# Shaping a minibinder for a DnaB-like helicase domain

The target is a DnaB-like helicase N-terminal domain-containing protein from Gammaproteobacteria, and the sequence used may be just one domain of it. The site is a largely helical surface that mixes hydrophobic and charged side chains.

Target sequence: MSASPLESMPNSLSAEQAVLGGLMLDNCRWDEVADRIVADDFYTSAHREIFSEMERLLSHGKPIDLITLAEALEQNGKLERAGGFAYLAEMSKNTPSAANICAYADIVRERAVVREMISVANEIAEAGYAQDGRGSNELLDMAC

The starting design is a 64-residue minibinder that faces this site mainly with its second and third helices.

Starting sequence: MRFEELFERLAAEDDPAQIARYLAELMEWFRRNIAGDGDGGDPADVRSFRRSLRAFARRWRRRR

Backbone model:
Amino acid sequence: MSASPLESMPNSLSAEQAVLGGLMLDNCRWDEVADRIVADDFYTSAHREIFSEMERLLSHGKPIDLITLAEALEQNGKLERAGGFAYLAEMSKNTPSAANICAYADIVRERAVVREMISVANEIAEAGYAQDGRGSNELLDMAC
Amino acid sequence: MRFEELFERLAAEDDPAQIARYLAELMEWFRRNIAGDGDGGDPADVRSFRRSLRAFARRWRRRR
Repeated sequence: MSASPLESMPNSLSAEQAVLGGLMLDNCRWDEVADRIVADDFYTSAHREIFSEMERLLSHGKPIDLITLAEALEQNGKLERAGGFAYLAEMSKNTPSAANICAYADIVRERAVVREMISVANEIAEAGYAQDGRGSNELLDMAC
Repeated sequence: MRFEELFERLAAEDDPAQIARYLAELMEWFRRNIAGDGDGGDPADVRSFRRSLRAFARRWRRRR
């Protein structure tokens, strides 16, 4: 059961889209991005699927653009889960440059670390420690 | 104070209220030193922080 909208985890979908769109524009930035983040650092499953497929293609020396990425996802049966061709095309169109890609990758990473910390706090609370509201609430307040 | 010391204190703590306080301190340290408004984090510091957090979580889960 997913959390209510009031308890959704911190994320930045625009930073995630800028990283993925930037990689479609400039494959040479892959090493810099991959040094900062992994697929699990993306908040949505669609973005995790896209990043994993980019990793697979580049590891085999295959270039990435909108068309090659979409075809690879389709061949693996994952295109619809990645948001479909229209979503990939929109992401590419909305990303005019890869110049700030490392800054966006840092944002993706930072949100993922905060989500990890919140997840640990919630696990402690669920295991039956006395819940006085300070553990999870303090972390959520600090994240803001 | 360095986040390694906070993780050491966290690992030794059994009081849920104190655990919550150490986690809040870790969050504040992370915001100030890694995610901070002007600097961006050193990738090595972020990797070390994540490793420490994950090691704590593994140890805590084994207590269950």

All structures and binding effects described here are computed, not measured in a laboratory. Each variant carries substitutions in the binder and is compared with the current lead, the best design so far, which at first is the starting design.

## 1. Leu23Ala/Ala35Gly

Problem: What happens when Leu23Ala shortens a side chain in helix 2 and Ala35Gly removes one from the following loop?

Solution: The pair is predicted to weaken binding, so it is set aside. Leu23 lies against target Ala121 and Leu139, whereas alanine reaches only Leu139. Gly35 keeps just a trace of the contact with target Glu110, and binder Ile19 and Phe30 lose touch with target Ile124 and Glu110, respectively. Less buried surface is a plausible cause, though either substitution could be responsible.

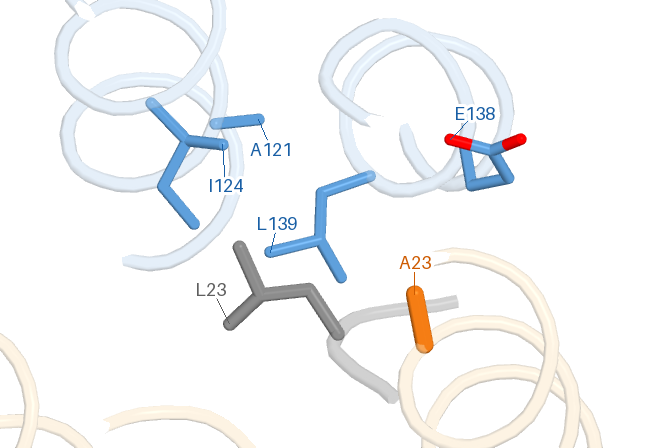
Leu23Ala near target Ala121, Ile124, Glu138 and Leu139, with the old side chain in gray, the new one in orange and target residues in blue. Dashes in these pictures mark polar contacts in a single prediction; the text counts only contacts that most of the models share.

## 2. Met27Leu/Trp60Phe

Problem: How does the design respond to Met27Leu in helix 2 together with Trp60Phe in helix 3?

Solution: Predicted binding is about the same, and the current lead stays. Leu27 retains target Met117 but gives up methionine's contacts with Leu139 and Met142. The smaller ring at 60 keeps target Glu123, Ile124 and Ala127 while losing Tyr129. Meanwhile, binder Arg47 gains a salt bridge and a hydrogen bond with target Asp35, which may offset those losses.

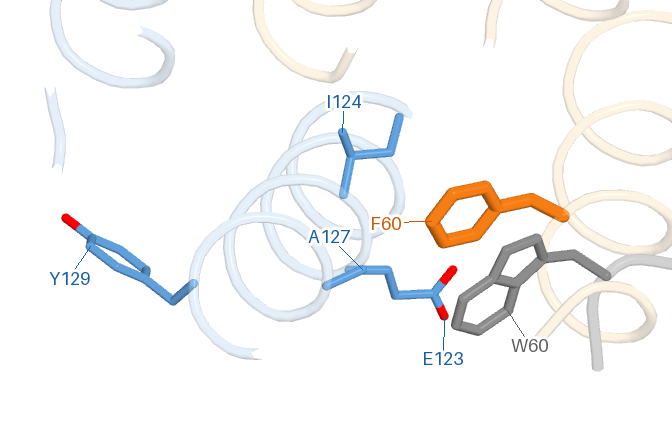
Trp60Phe beside target Glu123, Ile124, Ala127 and Tyr129.

## 3. Ala57Arg

Problem: What does Ala57Arg do by placing a long, positive side chain in helix 3?

Solution: It is predicted to strengthen binding, and this variant becomes the current lead. Alanine only grazes target Val120. Arginine lays its hydrocarbon stem against that valine, hydrogen-bonds to target Ser119 and forms a salt bridge with Glu123. It appears to suit a spot where hydrophobic surface borders polar groups.

The binder also shifts on the target. Its Arg47 gains a hydrogen bond to the backbone of target Asp35, while its Ile19, Phe30 and Trp60 lose contact with target Ile124, Glu110 and Glu123, respectively.

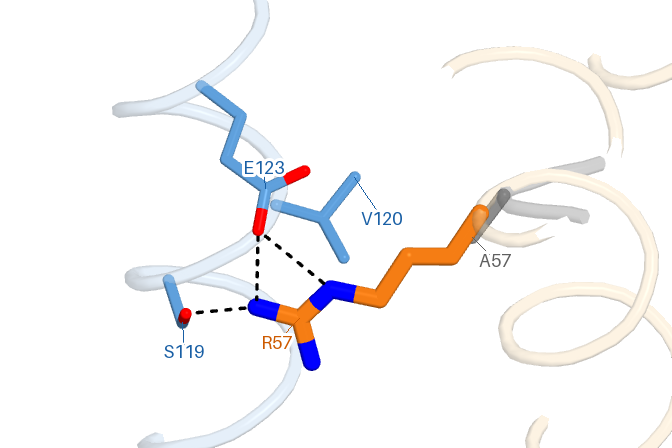
Ala57Arg with target Ser119, Val120 and Glu123.

## 4. Phe30Met/Arg47Asn

Problem: What follows from combining Phe30Met in helix 2 with Arg47Asn in helix 3?

Solution: The variant is expected to be a much stronger binder, and both substitutions join Arg57 in the current lead. Met30 keeps the ring's contacts with target Val114 and Met117 but releases Val113. Asn47 gives up the hydrogen bond to target Asp35 and only brushes Arg109.

The gains appear elsewhere: binder Phe7 meets target Met117, while binder Ile34 rests against target Glu110 and the backbone of binder Gly41 hydrogen-bonds to it. Flexible methionine may let its neighbors settle more closely, but this variant cannot divide the credit between the substitutions.

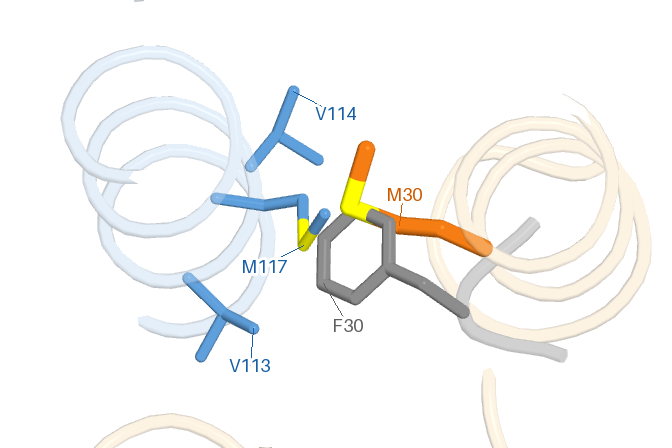
Phe30Met next to target Val113, Val114 and Met117.

## 5. Met27Leu/Trp60Phe

Problem: What do Met27Leu and Trp60Phe do in a binder that now carries Met30, Asn47 and Arg57?

Solution: Here they are predicted to weaken binding and are not kept. Leu27 has only a faint version of methionine's contact with target Met117. Phe60 retains target Ile124 and Ala127 and adds Glu123, and binder Arg64 reaches Ala127 too. The salt bridge that accompanied this pair earlier needs Arg47, now gone, which may be why the same substitutions fare differently.

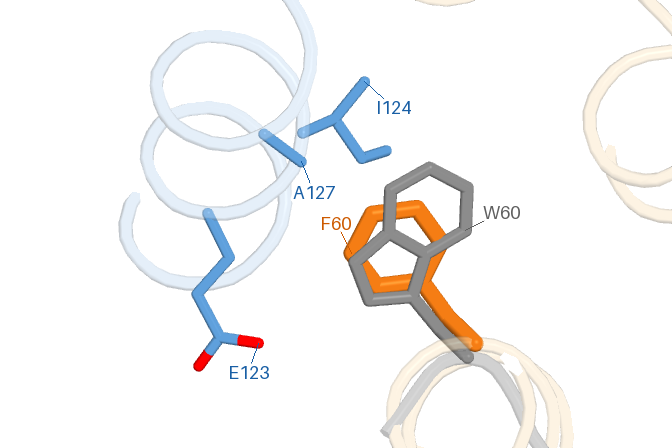
Trp60Phe with target Glu123, Ile124 and Ala127.

## 6. Pro43Asp

Problem: What is the effect of Pro43Asp, which puts a negative charge at the start of helix 3?

Solution: It leaves predicted binding essentially unchanged and is not adopted. Proline hardly touches target Arg109, whereas aspartate forms a salt bridge with it. However, the new charge also sits near the negative target Asp106, and binder Gly41 loses its hydrogen bond to target Glu110. Attraction and cost seem to cancel.

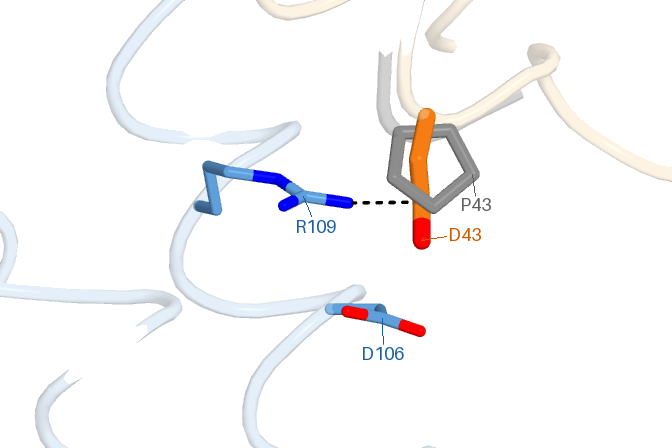
Pro43Asp near target Asp106 and Arg109.

## 7. Phe56Ser

Problem: How does the design fare when Phe56Ser exchanges an aromatic ring in helix 3 for a small polar group?

Solution: Binding is predicted to weaken greatly, and Phe56 stays. The ring covers target Val120 and Ile124, while serine makes no lasting contact. Binder Phe7 also leaves target Met117. New contacts from binder Leu10, Pro16 and Arg54 do not compensate, suggesting that this hydrophobic patch needs a substantial nonpolar partner.

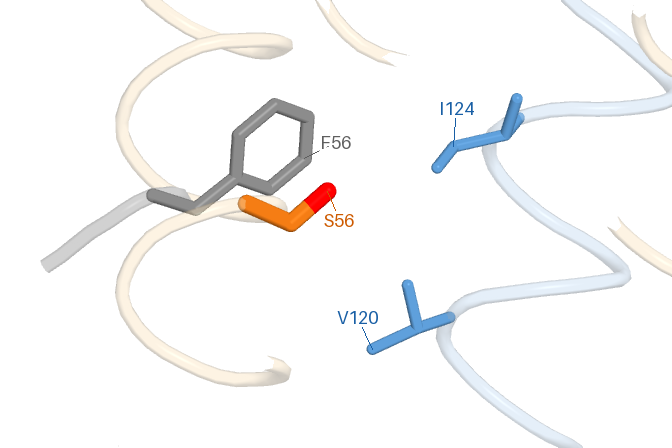
Phe56Ser opposite target Val120 and Ile124.

## 8. Met27Phe

Problem: What comes of introducing a ring into helix 2 with Met27Phe?

Solution: The variant is expected to bind about as well as the current lead, which keeps Met27. Phenylalanine preserves the contact with target Met117 and extends to Ile118 and Ala121, but binder Leu23 loses target Ile124. The ring seems to redistribute the packing without improving it.

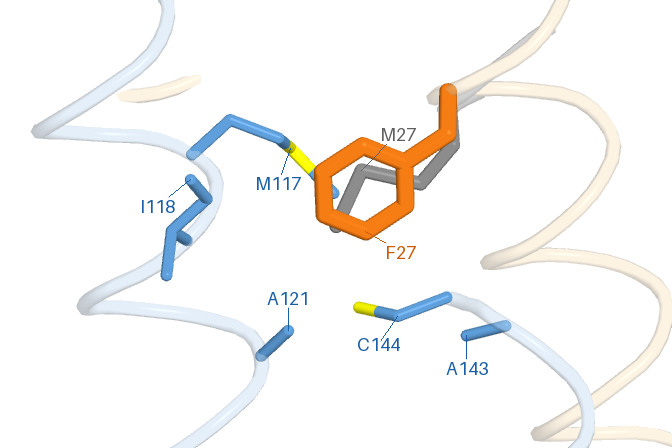
Met27Phe among target Met117, Ile118, Ala121, Ala143 and Cys144.

## 9. Ala20Leu/Trp60Phe

Problem: What happens when Ala20Leu enlarges a side chain in helix 2 while Trp60Phe shrinks one in helix 3?

Solution: This variant is expected to be a much weaker binder and is dropped. Ala20 skims target Leu139 and Met142, whereas leucine presses against Ala121 and Ile124. Phe60 keeps tryptophan's partners, target Ile124 and Ala127.

The binder shifts, gaining contacts through its Ile19, Met30 and Ala35. However, its Phe7 and Leu26 leave target Met117, and its Gly41 loses the bond to target Glu110. The added bulk at 20 may push the binder out of place, although that substitution is not tested alone.

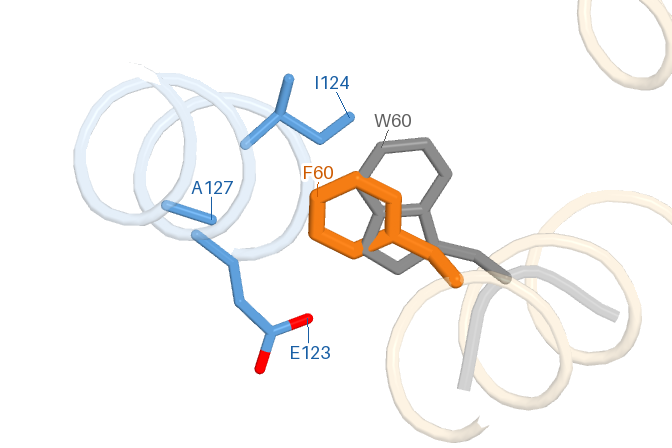
Trp60Phe alongside target Glu123, Ile124 and Ala127.

## 10. Met30Tyr/Arg57Ala

Problem: What results from pairing Met30Tyr in helix 2 with Arg57Ala in helix 3?

Solution: Together they are predicted to weaken binding sharply, so neither is kept. Tyr30 touches target Val113 in place of Val114 and Met117. Ala57 still meets target Val120 but cannot bond to Ser119 or Glu123. Binder Ala24 picks up target Met142, while binder Phe7, Leu23 and Ile34 each lose a contact. Since arginine alone helped earlier, its removal probably contributes, and the ring may add to the cost.

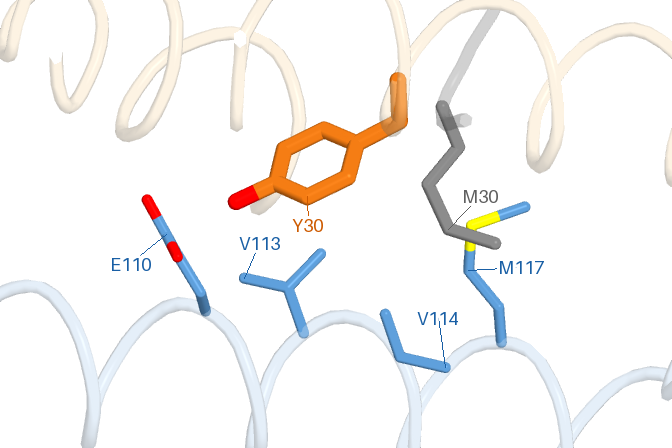
Met30Tyr near target Glu110, Val113, Val114 and Met117.

## 11. Ile34His/Asn47Tyr

Problem: How do Ile34His, at the end of helix 2, and Asn47Tyr, in helix 3, affect the design?

Solution: The variant is expected to be a weaker binder, and the current lead stands. His34 keeps isoleucine's contact with target Glu110 and adds Val114. Tyr47 lies against target Arg109, which asparagine only brushes. These added contacts do not explain the decline.

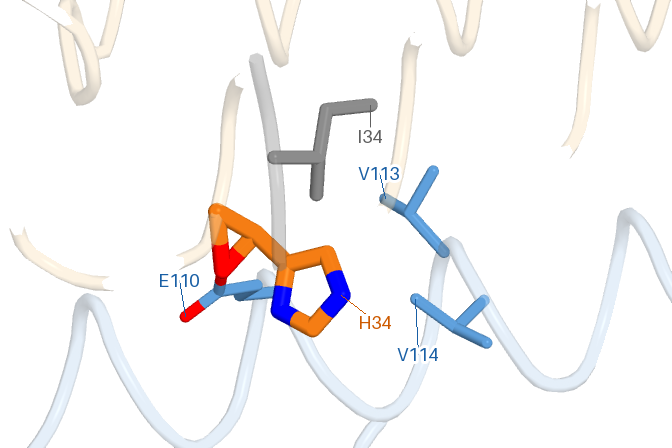
Ile34His beside target Glu110, Val113 and Val114.

## 12. Ala11Asn/Asn47Arg

Problem: What changes when Ala11Asn in helix 1 accompanies a return to arginine through Asn47Arg?

Solution: Predicted binding hardly changes, and the pair is not carried forward. Neither residue at 11 holds a steady contact with the target. Arg47 brings its positive charge close to target Arg109 with no evident net penalty. This hints that Met30 matters more than Asn47 in variant 4, provided Asn11 has little effect of its own.

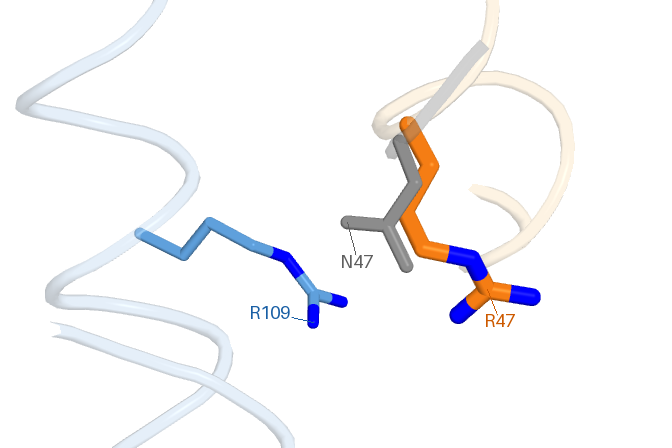
Asn47Arg near target Arg109.

## 13. Leu53Lys

Problem: What does Leu53Lys do by placing a positive charge midway along helix 3?

Solution: It is predicted to weaken binding severely, and Leu53 stays. Leucine nestles against target Glu116, Met117 and Val120. With lysine, the binder cannot be placed reliably, so its new contacts are unknown. Burying a charge against methionine and valine is probably costly, even with a glutamate nearby.

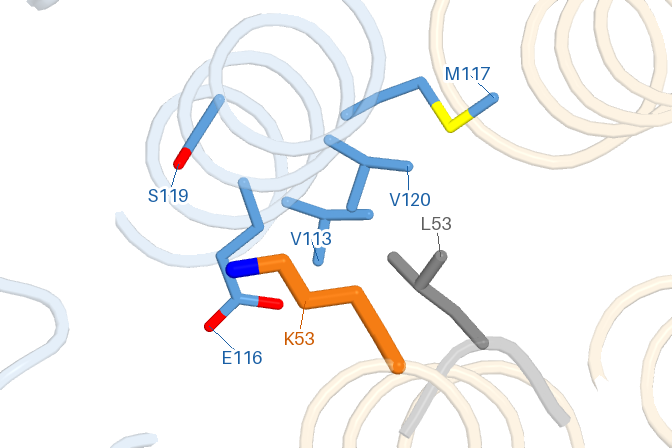
Leu53Lys with target Val113, Glu116, Met117, Ser119 and Val120.

## 14. Leu23Arg

Problem: What about a positive charge in helix 2, introduced by Leu23Arg?

Solution: The result is expected to be a far weaker binder and is set aside. Leucine contacts target Ala121, Ile124 and Leu139. Arginine trades these for a hydrogen bond to target Asn122, while binder Val46 gains target Val113. The polar bond appears to be a poor substitute for hydrophobic packing, which also fits the decline of the variant carrying Ala23.

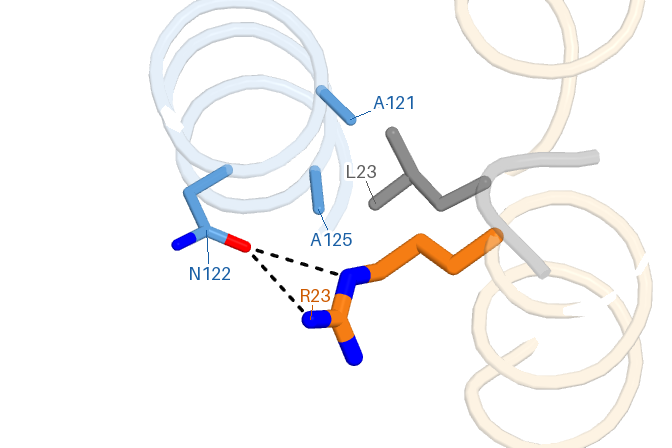
Leu23Arg near target Ala121, Asn122 and Ala125, with the old binder laid onto the new pose.

## 15. Phe49Val

Problem: What happens when Phe49Val keeps a helix 3 side chain hydrophobic but makes it smaller?

Solution: Binding is predicted to weaken greatly, so Phe49 remains. The ring rests on target Val113 and Met117, which valine scarcely reaches. Binder Phe7, Met30 and Gly41 also lose contacts with target Met117, Val114 and Glu110, respectively. The ring seems both to fill space and to support its neighbors, so hydrophobicity alone is apparently insufficient.

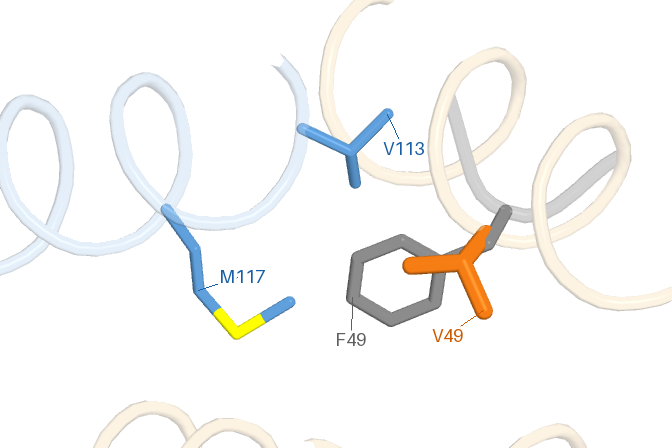
Phe49Val facing target Val113 and Met117.

## 16. Ala20Gly

Problem: How does the design respond when Ala20Gly removes a methyl group from helix 2?

Solution: Predicted binding stays about level, and Ala20 is retained. Glancing contacts with target Leu139 and Met142 give way to equally faint ones with Ala130 and Asp132. The methyl group seems to contribute little, although the variant carrying Leu20 suggests caution about adding bulk here.

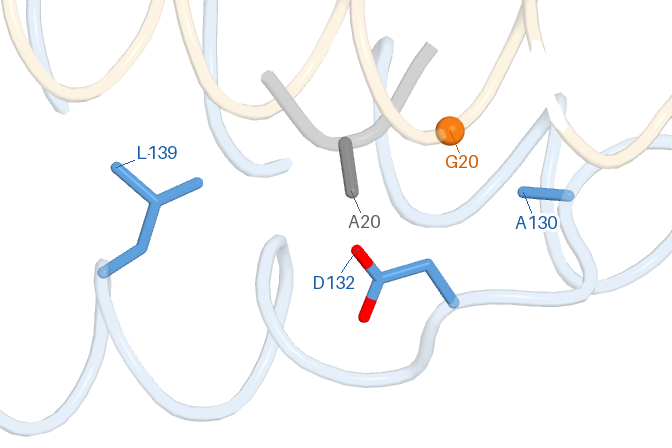
Ala20Gly near target Ala130, Asp132 and Leu139.

## 17. Leu53Phe/Arg57Met

Problem: What follows from Leu53Phe and Arg57Met, a turn apart on helix 3?

Solution: The pair is predicted to weaken binding drastically and is not adopted. No dependable bound arrangement emerges, so the explanation rests on the original contacts. A ring may fit poorly where leucine meets target Glu116, Met117 and Val120, and methionine cannot reproduce arginine's polar bonds to target Ser119 and Glu123. Either substitution, or both, could account for the result.

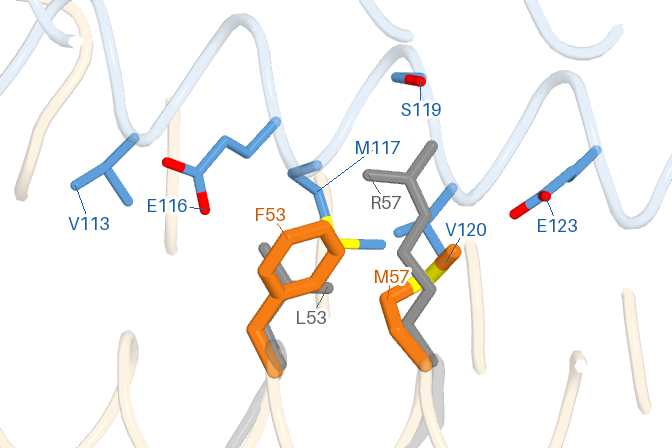
Leu53Phe/Arg57Met laid onto the earlier design's pose, with target Val113, Glu116, Met117, Ser119, Val120 and Glu123.

## 18. Ala24Tyr/Met30Tyr

Problem: What is the effect of adding phenol rings to helix 2 through Ala24Tyr and Met30Tyr?

Solution: The variant is expected to be a weaker binder, leaving the current lead in place. Ala24 just grazes target Met142, whereas tyrosine contacts Ala121 and Ala143 and hydrogen-bonds to Asn122. Tyr30 keeps target Met117 but exchanges Val114 for Val113.

The binder shifts, and its Ile19, Ala20 and Leu23 find new partners. Its Phe7, Leu23 and Ile34 also lose the same contacts as in variant 10. That repetition suggests Tyr30 disturbs the surrounding packing, though it is never tested alone.

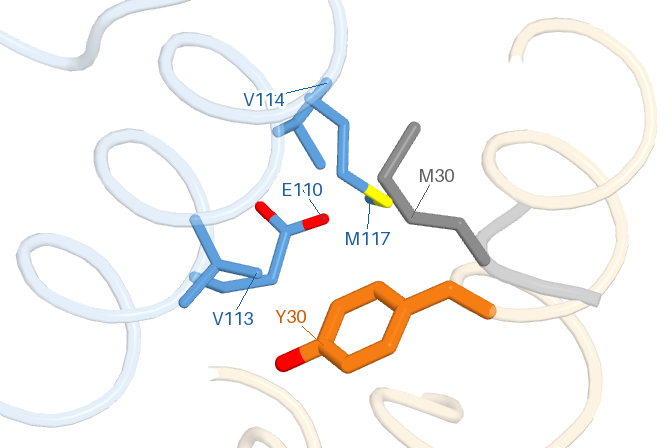
Met30Tyr with target Glu110, Val113, Val114 and Met117.

## 19. Arg50His

Problem: What does Arg50His do by replacing a long, charged side chain in helix 3 with a compact ring?

Solution: It is predicted to weaken binding, and Arg50 stays. Arginine forms salt bridges with target Asp41 and Glu116 while leaning on Val113. Histidine keeps Val113 and hydrogen-bonds to target Arg109 and Glu116, but the salt bridges disappear. Binder Arg57 gains a bridge to target Glu116, and binder Val46 loses target Arg109. Shorter and mostly neutral, histidine is probably a poorer match for this acidic spot.

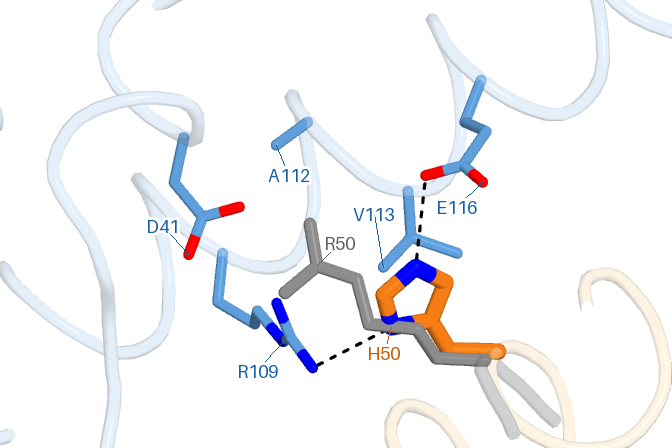
Arg50His among target Asp41, Arg109, Ala112, Val113 and Glu116.

## What the predictions favor

The best design is variant 4, carrying Phe30Met/Arg47Asn/Ala57Arg. It has a confidently modelled interface and is expected to be a much stronger binder than the starting design.

Final sequence: MRFEELFERLAAEDDPAQIARYLAELMEWMRRNIAGDGDGGDPADVNSFRRSLRAFRRRWRRRR

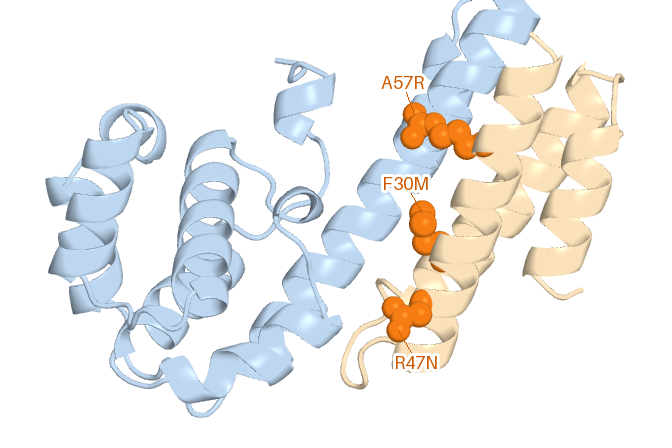
The final complex, with the target in pale blue, the binder in pale orange and side chains that differ from the start as orange spheres.

The predictions favor a well-fitted hydrophobic cover over target Val113, Met117, Val120 and Ile124. Binder helix 3 supplies it through large rings at 49 and 56 and leucine at 53, with Trp60 extending toward target Ala127. In helix 2, they favor leucine at 23 and, on less direct evidence, flexible methionine at 30. Binder Phe7, Leu26 and Met27 complete the cluster around target Met117.

Along the polar border, they favor long, positive side chains: binder Arg50 for target Asp41 and Glu116, and binder Arg57 for target Ser119 and Glu123. Binder Arg54 and Arg61 add salt bridges but are not varied. Binder positions 11, 43 and 47 appear more forgiving, and 27 accepts phenylalanine.

The predictions argue against charge at binder positions 23 and 53, small side chains at 49 and 56, and loss of the arginines at 50 and 57. More tentatively, they disfavor bulk at 20 and tyrosine at 30, where new contacts come at the expense of packing elsewhere.